# An antibody Fv against a MazF family regulator

The starting design was an antibody Fv modelled against a MazF family transcriptional regulator from Pseudonocardiales. All structures and outcomes here were computed, not measured, with binding predicted from a model's interface score.

Target sequence: MRRGEVWRYRSVIEREGRSPLRLILSADSLIASSSVPTVYGAHFADTDPQSLVAVRVGEFGWANLVEIDRPLRSRLIERVGEATTVEMEQIDNALRATFEL

Starting design, numbered sequentially along each chain: VH: DVQLQESGPSLVKPSQTLSLTCSVTGDSLTGFYWSWIRKFPGNRLEYMGYVSYSGSTYYNPSLKSRISITRDTSKNQYYLDLNSVTTEDTATYYCANSILSYWGQGTLVTVSA VL: DIVLTQSPATLSVTPGNSVSLSCRASQSIESHLHWYQQKSHESPRLLIKYADSRASGIPSRFRGRGRGTRFRLSINSVETEDFGMYFCQQSYNRPSTFGGGTKLEIK

Structure prediction before any mutation:
Amino acid sequence: MRRGEVWRYRSVIEREGRSPLRLILSADSLIASSSVPTVYGAHFADTDPQSLVAVRVGEFGWANLVEIDRPLRSRLIERVGEATTVEMEQIDNALRATFEL
Amino acid sequence: DVQLQESGPSLVKPSQTLSLTCSVTGDSLTGFYWSWIRKFPGNRLEYMGYVSYSGSTYYNPSLKSRISITRDTSKNQYYLDLNSVTTEDTATYYCANSILSYWGQGTLVTVSA
Amino acid sequence: DIVLTQSPATLSVTPGNSVSLSCRASQSIESHLHWYQQKSHESPRLLIKYADSRASGIPSRFRGRGRGTRFRLSINSVETEDFGMYFCQQSYNRPSTFGGGTKLEIK
């Protein structure tokens, strides 16, 4: 698991229309820590939110940087893809905008 | 384990609509993205489009005026309709998950008068 | 559309020897290149995802490498079950596109 990967997430509560995907946002050094059972992940939207803090990631939809959670690693069941370098640059810019960094 | 199976007619006349069904077991249509791919004689593969976990669609621009992908989540089936077919649409049609890690067996559809 | 060019079109090999298949992209696709095997009368089978990551259950004799526009699939010590068609596919831009294939056949 690395920053920028797209993983399939098994939620505790299933909702129709809710994305089963998370974009991994945690730094690789934090992901490598065995003492941390969670990672930061962004939710995906299936339609364009038309937001400065939403970024299209390939065929997976729009990573929505106002919808960040901390999924348990054990609930991230499968790596299904990864963002491109250009997409991660856009994600980084969206994170800076979201958090005013 | 995830399994996909295509079904539908093997022969379609020109100008008609080609219609196929994909039945999915071992996974839910609302849990991922689901695709149609076809292989022409001569081993050329074409990605046709997908339906998302929420029912949104994407179509290859080469097909956008003729293609429709729909689903029935209660049956865990999704469908391909290709309008106004010609003999150039003769191909083996596959359903697959959108990352192409699980494929159906494929069904040959011949378009001829 | 991103064009993928596979070479050679046909590759004849004696079992036990090693081979390398080429895929070139018309523009950079980073590592968003995947490899499939298709034997006669079978569906395509995912071998390698994201240039170098073997799919589940794929033998270690299959190895992918490359980044940008040039990619290779290596098969170390070809076995009789390895003969068939090999396709590359990109997922960098929509629509996803495939290469024209390389036929691996017995010499």

CDR-H1 lay against target R8, L21, F60 and V80, while CDR-H2 surrounded target D46 and CDR-H3 touched target V80. The light chain followed the target from R79 to T85. Light K49 and R94 sat near target R79 and R56, respectively.

## Heavy G to N at position 31, Y to F at 50, I to L at 99; light Y to R at 50

Predicted binding was greatly reduced. Heavy G31 had hydrogen-bonded to target R8, heavy Y50 had grazed target R56 and E59, heavy I99 had touched target V80, and light Y50 had covered target G81 and E82. The candidate could not be placed reliably, leaving the cause unresolved.

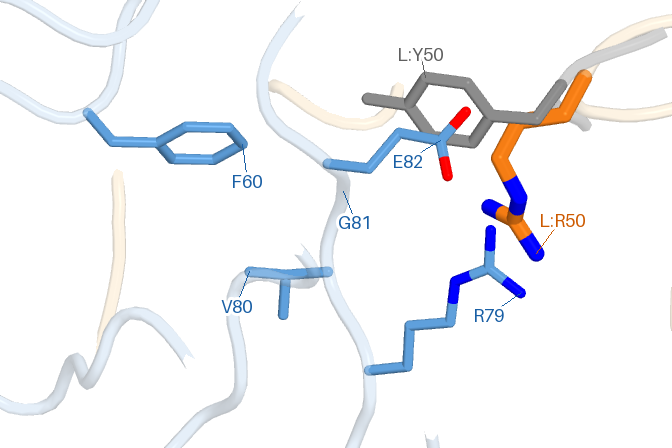
Light Y50R near target F60 and R79–E82, with the old side chain gray, the new orange and the target blue. These views use one predicted model apiece and draw its polar contacts as dashes; the discussion ignores those that don't recur across predictions.

## Heavy T to A at position 57

Predicted binding was essentially unchanged. Neither side chain engaged the target consistently from this CDR-H2 position, and the starting design remained the baseline.

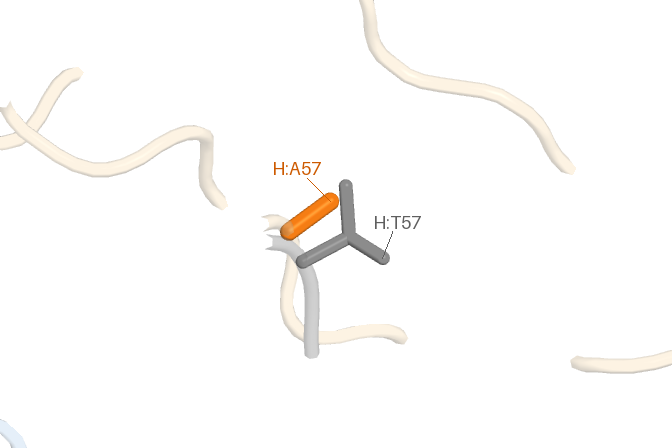
Heavy T57A, with no target residue close enough to draw.

## Heavy Y to H at position 33; light Y to R at 50

The modelled interaction got weaker. In CDR-H1, histidine still touched target F60, but its hydrogen bond moved from that residue's backbone to E59's. In CDR-L2, arginine lost the backbone bond to target E82 and brought positive charge beside target R79, whose bond with light S53 disappeared. Either substitution could have contributed.

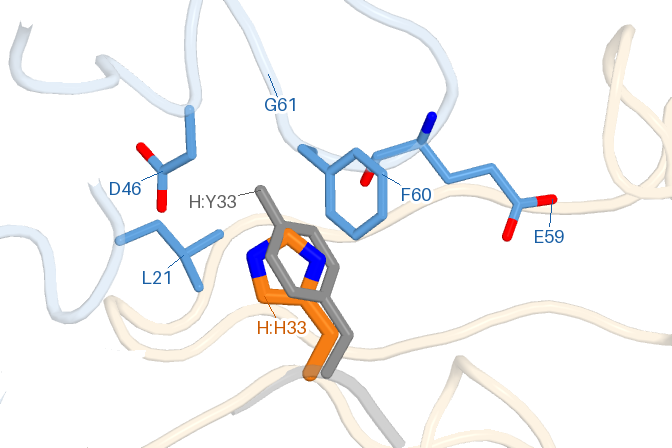
Heavy Y33H among target L21, D46 and E59–G61.

## Heavy D to I at position 27, Y to F at 53, G to A at 55; light S to D at 53

This candidate scored about level with the baseline and was not kept. Heavy I27 gave up the salt bridge to target R8, heavy F53 lost target R18–P20, and heavy A55, like glycine, stayed clear. Light D53 turned a hydrogen bond with target R79 into a salt bridge. That and new heavy-chain bonds to target D46 may have offset the losses.

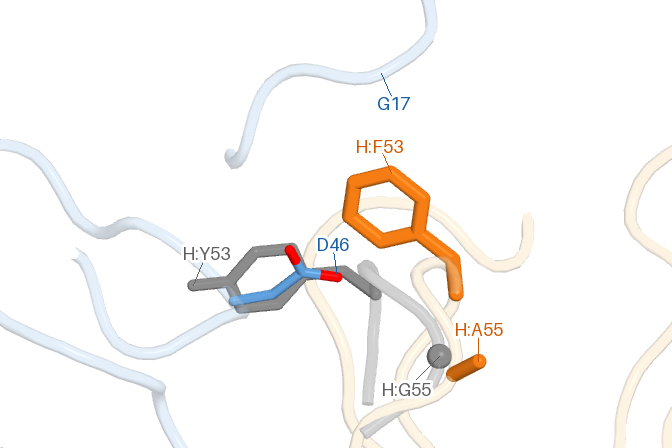
Heavy Y53F and G55A near target G17 and D46, with the old binder laid onto the new pose.

## Heavy D to L at position 27; light S to D at 53

The pair was predicted to diminish binding. Light D53 again paired with target R79, but target R8 lost its bonds to heavy positions 27 and 31. The new salt bridge apparently did not make up for the disruption to CDR-H1.

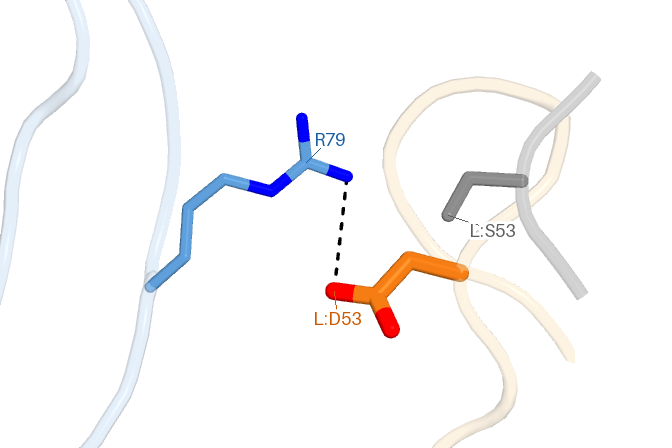
Light S53D beside target R79.

## Heavy D to G at position 27, G to D at 31; light K to H at 49, R to Y at 94

The candidate was inferior by the score. Light framework H49 traded proximity to target R79 for contact with target V80, and light Y94 replaced a like-charge pairing with hydrogen bonds to target R56 and G58. However, heavy G27 lost the salt bridge to target R8, and heavy D31 put one acid near another, target E14. These costs may have dominated.

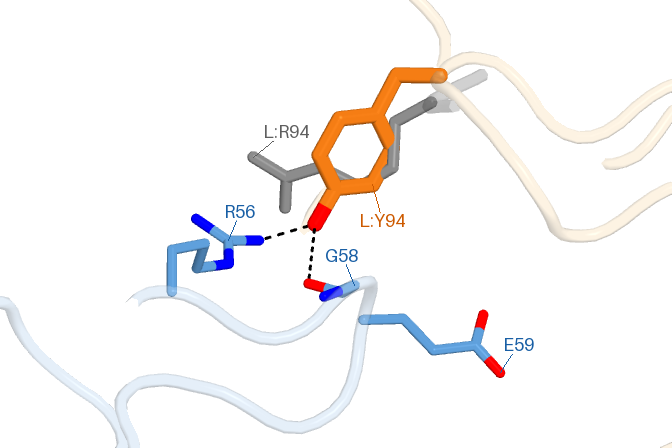
Light R94Y with target R56, G58 and E59.

## Light R to F at position 94

Predicted binding improved, making this the baseline. Phenylalanine formed no lasting target contact from CDR-L3, so the benefit probably came from removing a positive charge near target R56.

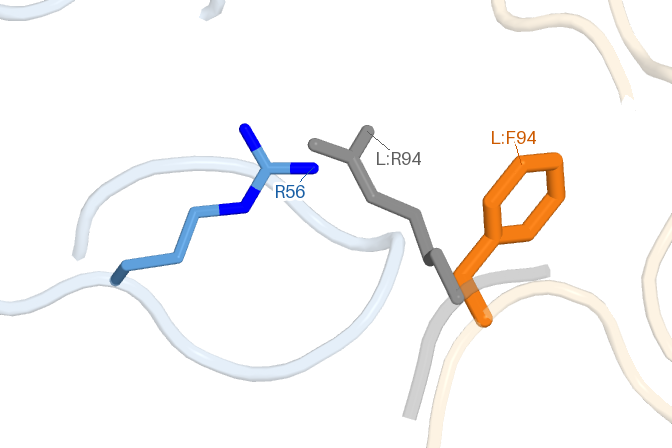
Light R94F near target R56.

## Heavy S to R at position 101; light Y to R at 50

The modelled interaction became much weaker. Heavy R101 reached from a previously unengaged CDR-H3 position to form a salt bridge with target E78, and light R50 formed another with target E82. Yet light R50 also sat beside target R79 and lost tyrosine's contact with target G81 and backbone bond to E82. Added salt bridges did not guarantee a better prediction.

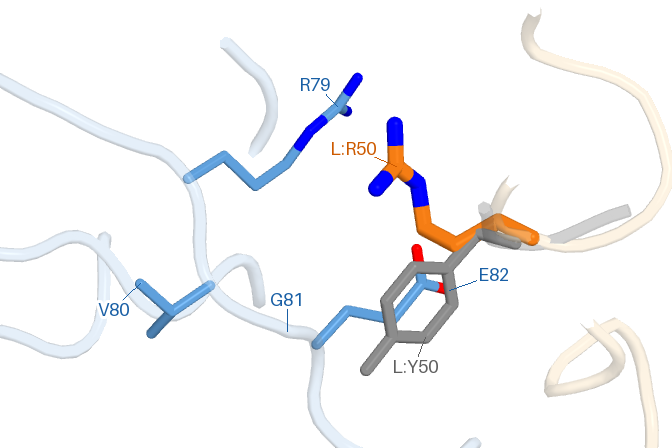
Light Y50R along target R79–E82.

## Heavy F to L at position 32

This substitution reduced predicted binding. Phenylalanine had spanned target R8, L21 and V80, whereas leucine reached only R8. The smaller side chain probably left the hydrophobic patch underfilled.

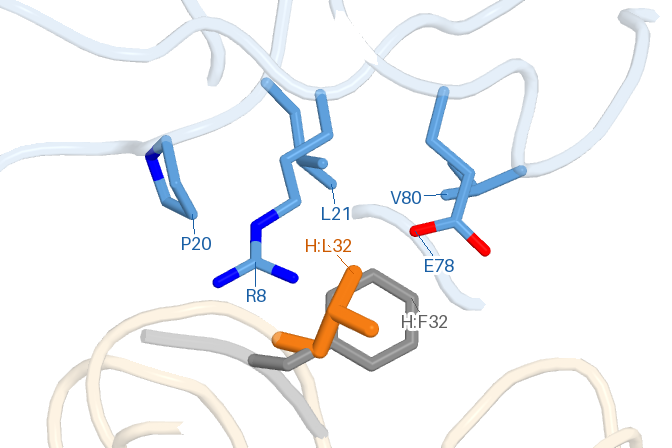
Heavy F32L among target R8, P20, L21, E78 and V80.

## Heavy Y to K at position 53, S to P at 98, I to A at 99; light Y to T at 50

By the score, this candidate was far inferior, and it yielded no trustworthy pose. It removed heavy Y53's ring from target G17–P20, light Y50's ring from target R79–E82, and heavy I99's bulk from target V80. Proline, replacing a serine that skimmed target E59, could also have constrained CDR-H3. Their separate effects were unknown.

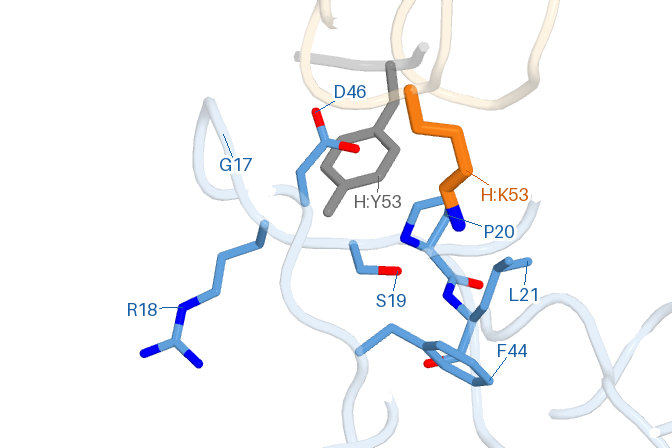
Heavy Y53K near target G17–L21, F44 and D46, with the variant laid onto the earlier design's pose.

## Heavy S to G at position 54, S to N at 56, S to R at 101; light F to L at 94

Together, these were predicted to boost binding, and all entered the baseline. Heavy G54 bonded to target D46 through its backbone, while heavy N56 kept serine's bond to D46 and added packing against target D46 and T47. Light L94 gained contact with target E59, and heavy R101 made none consistently. A closer CDR-H2 fit was plausible, though no substitution was isolated.

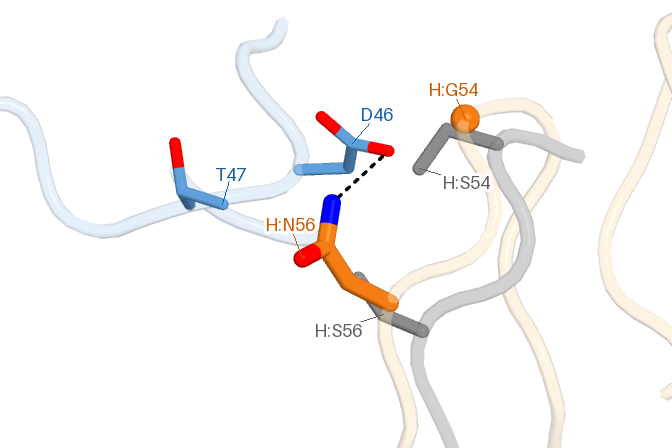
Heavy S56N and S54G beside target D46 and T47.

## Light Y to R at position 50

On its own, this substitution weakened the modelled interaction. Arginine abandoned target G81 and E82, including the backbone hydrogen bond, and lay against target R79. Lost ring packing and charge repulsion probably also burdened the earlier candidates carrying it.

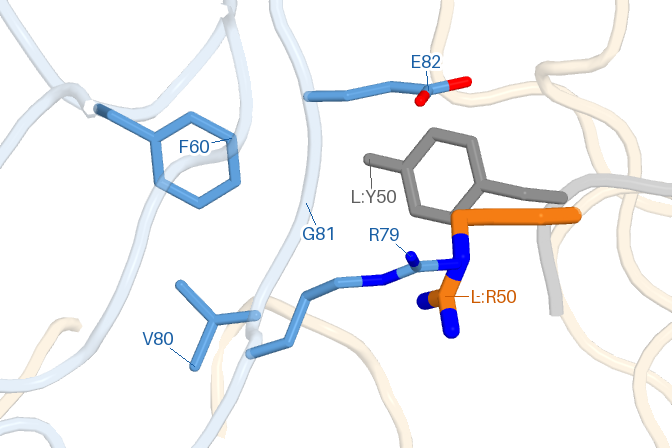
Light Y50R near target F60 and R79–E82.

## Heavy F to W at position 32

Predicted binding fell. Tryptophan retained target R8, L21 and V80 and added P20, but heavy I99 lost contact with target F60. The larger ring may have disturbed neighbouring packing. With the leucine result, this suggested a site sized for phenylalanine.

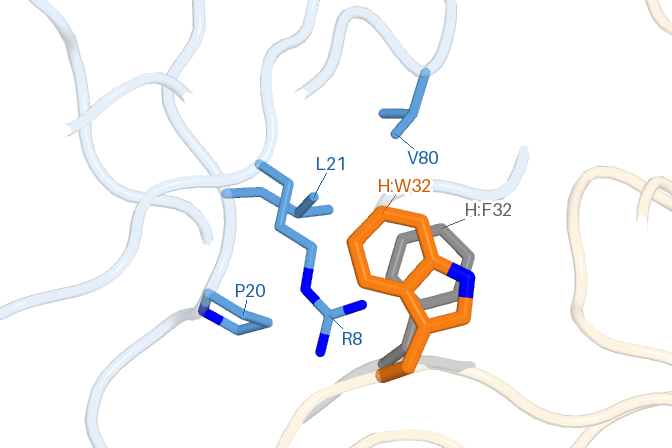
Heavy F32W against target R8, P20, L21 and V80.

## Heavy N to R at position 56

The result was inferior by the score. Arginine formed a salt bridge with target D46 and bonded to the target backbone at D46 and E59, but left target T47 and approached target R56. Repulsion there, along with weakened contacts from heavy S52 and Y53 to target D46, may have outweighed the gains.

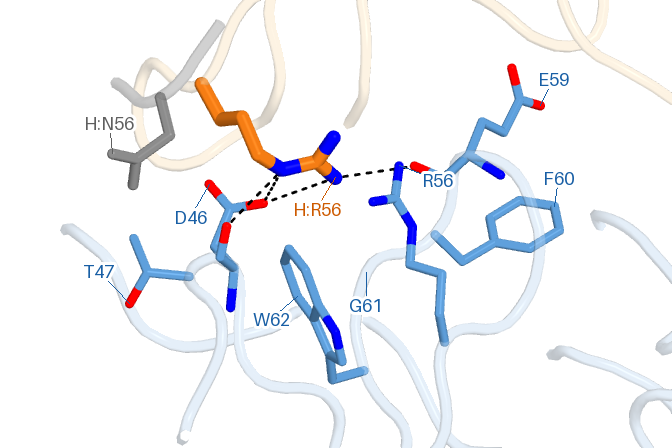
Heavy N56R among target D46, T47, R56 and E59–W62.

## Heavy Y to H at position 33, S to T at 52

The modelled interaction got stronger, and both substitutions joined the baseline. Heavy H33 again shifted its backbone hydrogen bond from target F60 to E59 while still touching F60. Heavy T52 preserved serine's contacts with target D46, and heavy Y50 gained packing and a backbone bond at target E59. Neither substitution could be credited alone, but histidine's earlier setback now seemed attributable to the accompanying light R50.

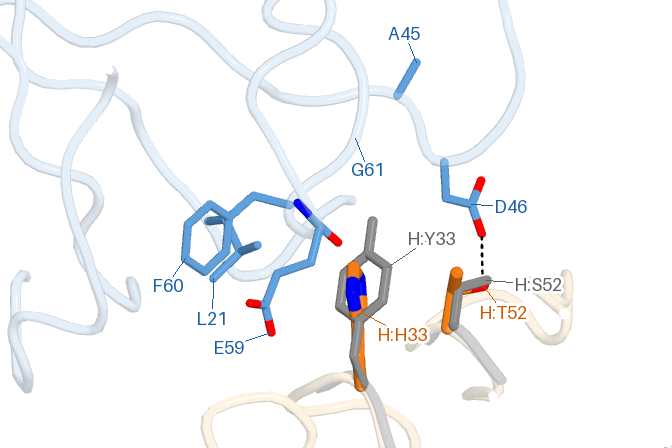
Heavy Y33H and S52T with target L21, A45, D46 and E59–G61.

## Heavy I to R at position 99

Predicted binding dropped sharply. Isoleucine had nestled against target F60 and V80. Arginine kept V80 and bonded to its backbone, but both it and heavy H33 lost F60. A charged side chain appeared poorly suited to this nonpolar surface.

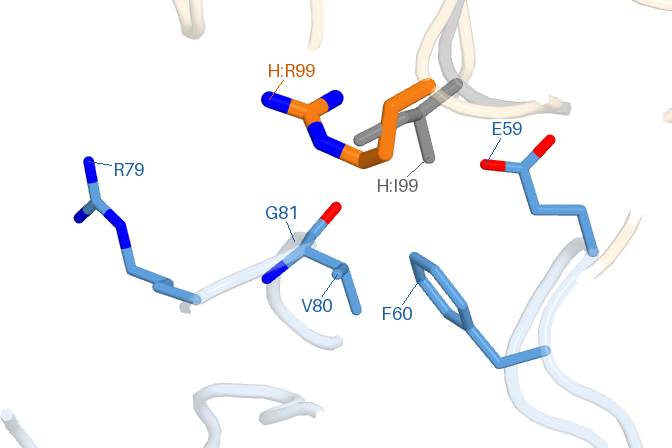
Heavy I99R near target E59, F60 and R79–G81.

## Heavy N to Y at position 56

The prediction hardly moved, so asparagine stayed. Tyrosine still lay against target D46 and T47 but lacked the hydrogen bond, suggesting that this bond was dispensable when packing remained.

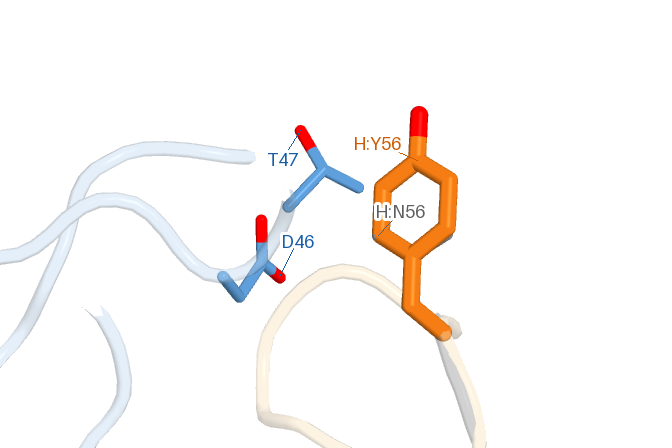
Heavy N56Y beside target D46 and T47.

## The resulting design

The best design carried heavy H33, T52, G54, N56 and R101, plus light L94. It was far superior to the start by the score, with a confidently predicted interface.

Final sequence: VH: DVQLQESGPSLVKPSQTLSLTCSVTGDSLTGFHWSWIRKFPGNRLEYMGYVTYGGNTYYNPSLKSRISITRDTSKNQYYLDLNSVTTEDTATYYCANSILRYWGQGTLVTVSA VL: DIVLTQSPATLSVTPGNSVSLSCRASQSIESHLHWYQQKSHESPRLLIKYADSRASGIPSRFRGRGRGTRFRLSINSVETEDFGMYFCQQSYNLPSTFGGGTKLEIK

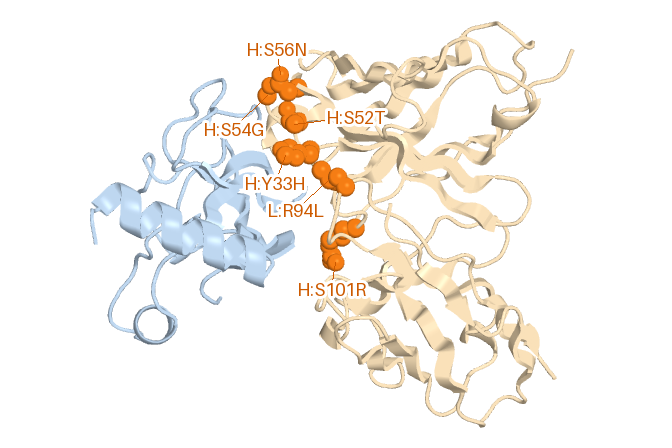
The final complex, with the target pale blue, the binder pale orange and side chains differing from the start as orange spheres.

## What this target wants from a binder

The predictions favored a well-fitted hydrophobic core: phenylalanine at heavy 32 against target R8, L21 and V80, and isoleucine at heavy 99 against target F60 and V80. At light 50 they favored tyrosine, covering target G81 and bonding to the E82 backbone.

Around target D46, the preferred combination was heavy T52, Y53, G54 and a neutral residue at 56, either asparagine or tyrosine. Heavy H33 and Y50 supplied hydrogen bonds to the target E59 backbone, beside an uncharged, hydrophobic residue at light 94. Heavy D27's salt bridge to target R8 looked worth keeping, although it was never tested alone. Light E30, H32 and Y92 covered target E82, T84 and T85 but were not varied.

The predictions disfavored leucine or tryptophan at heavy 32, arginine on the hydrophobic surface at heavy 99, and positive charge near target R56 or R79, even when it brought a salt bridge.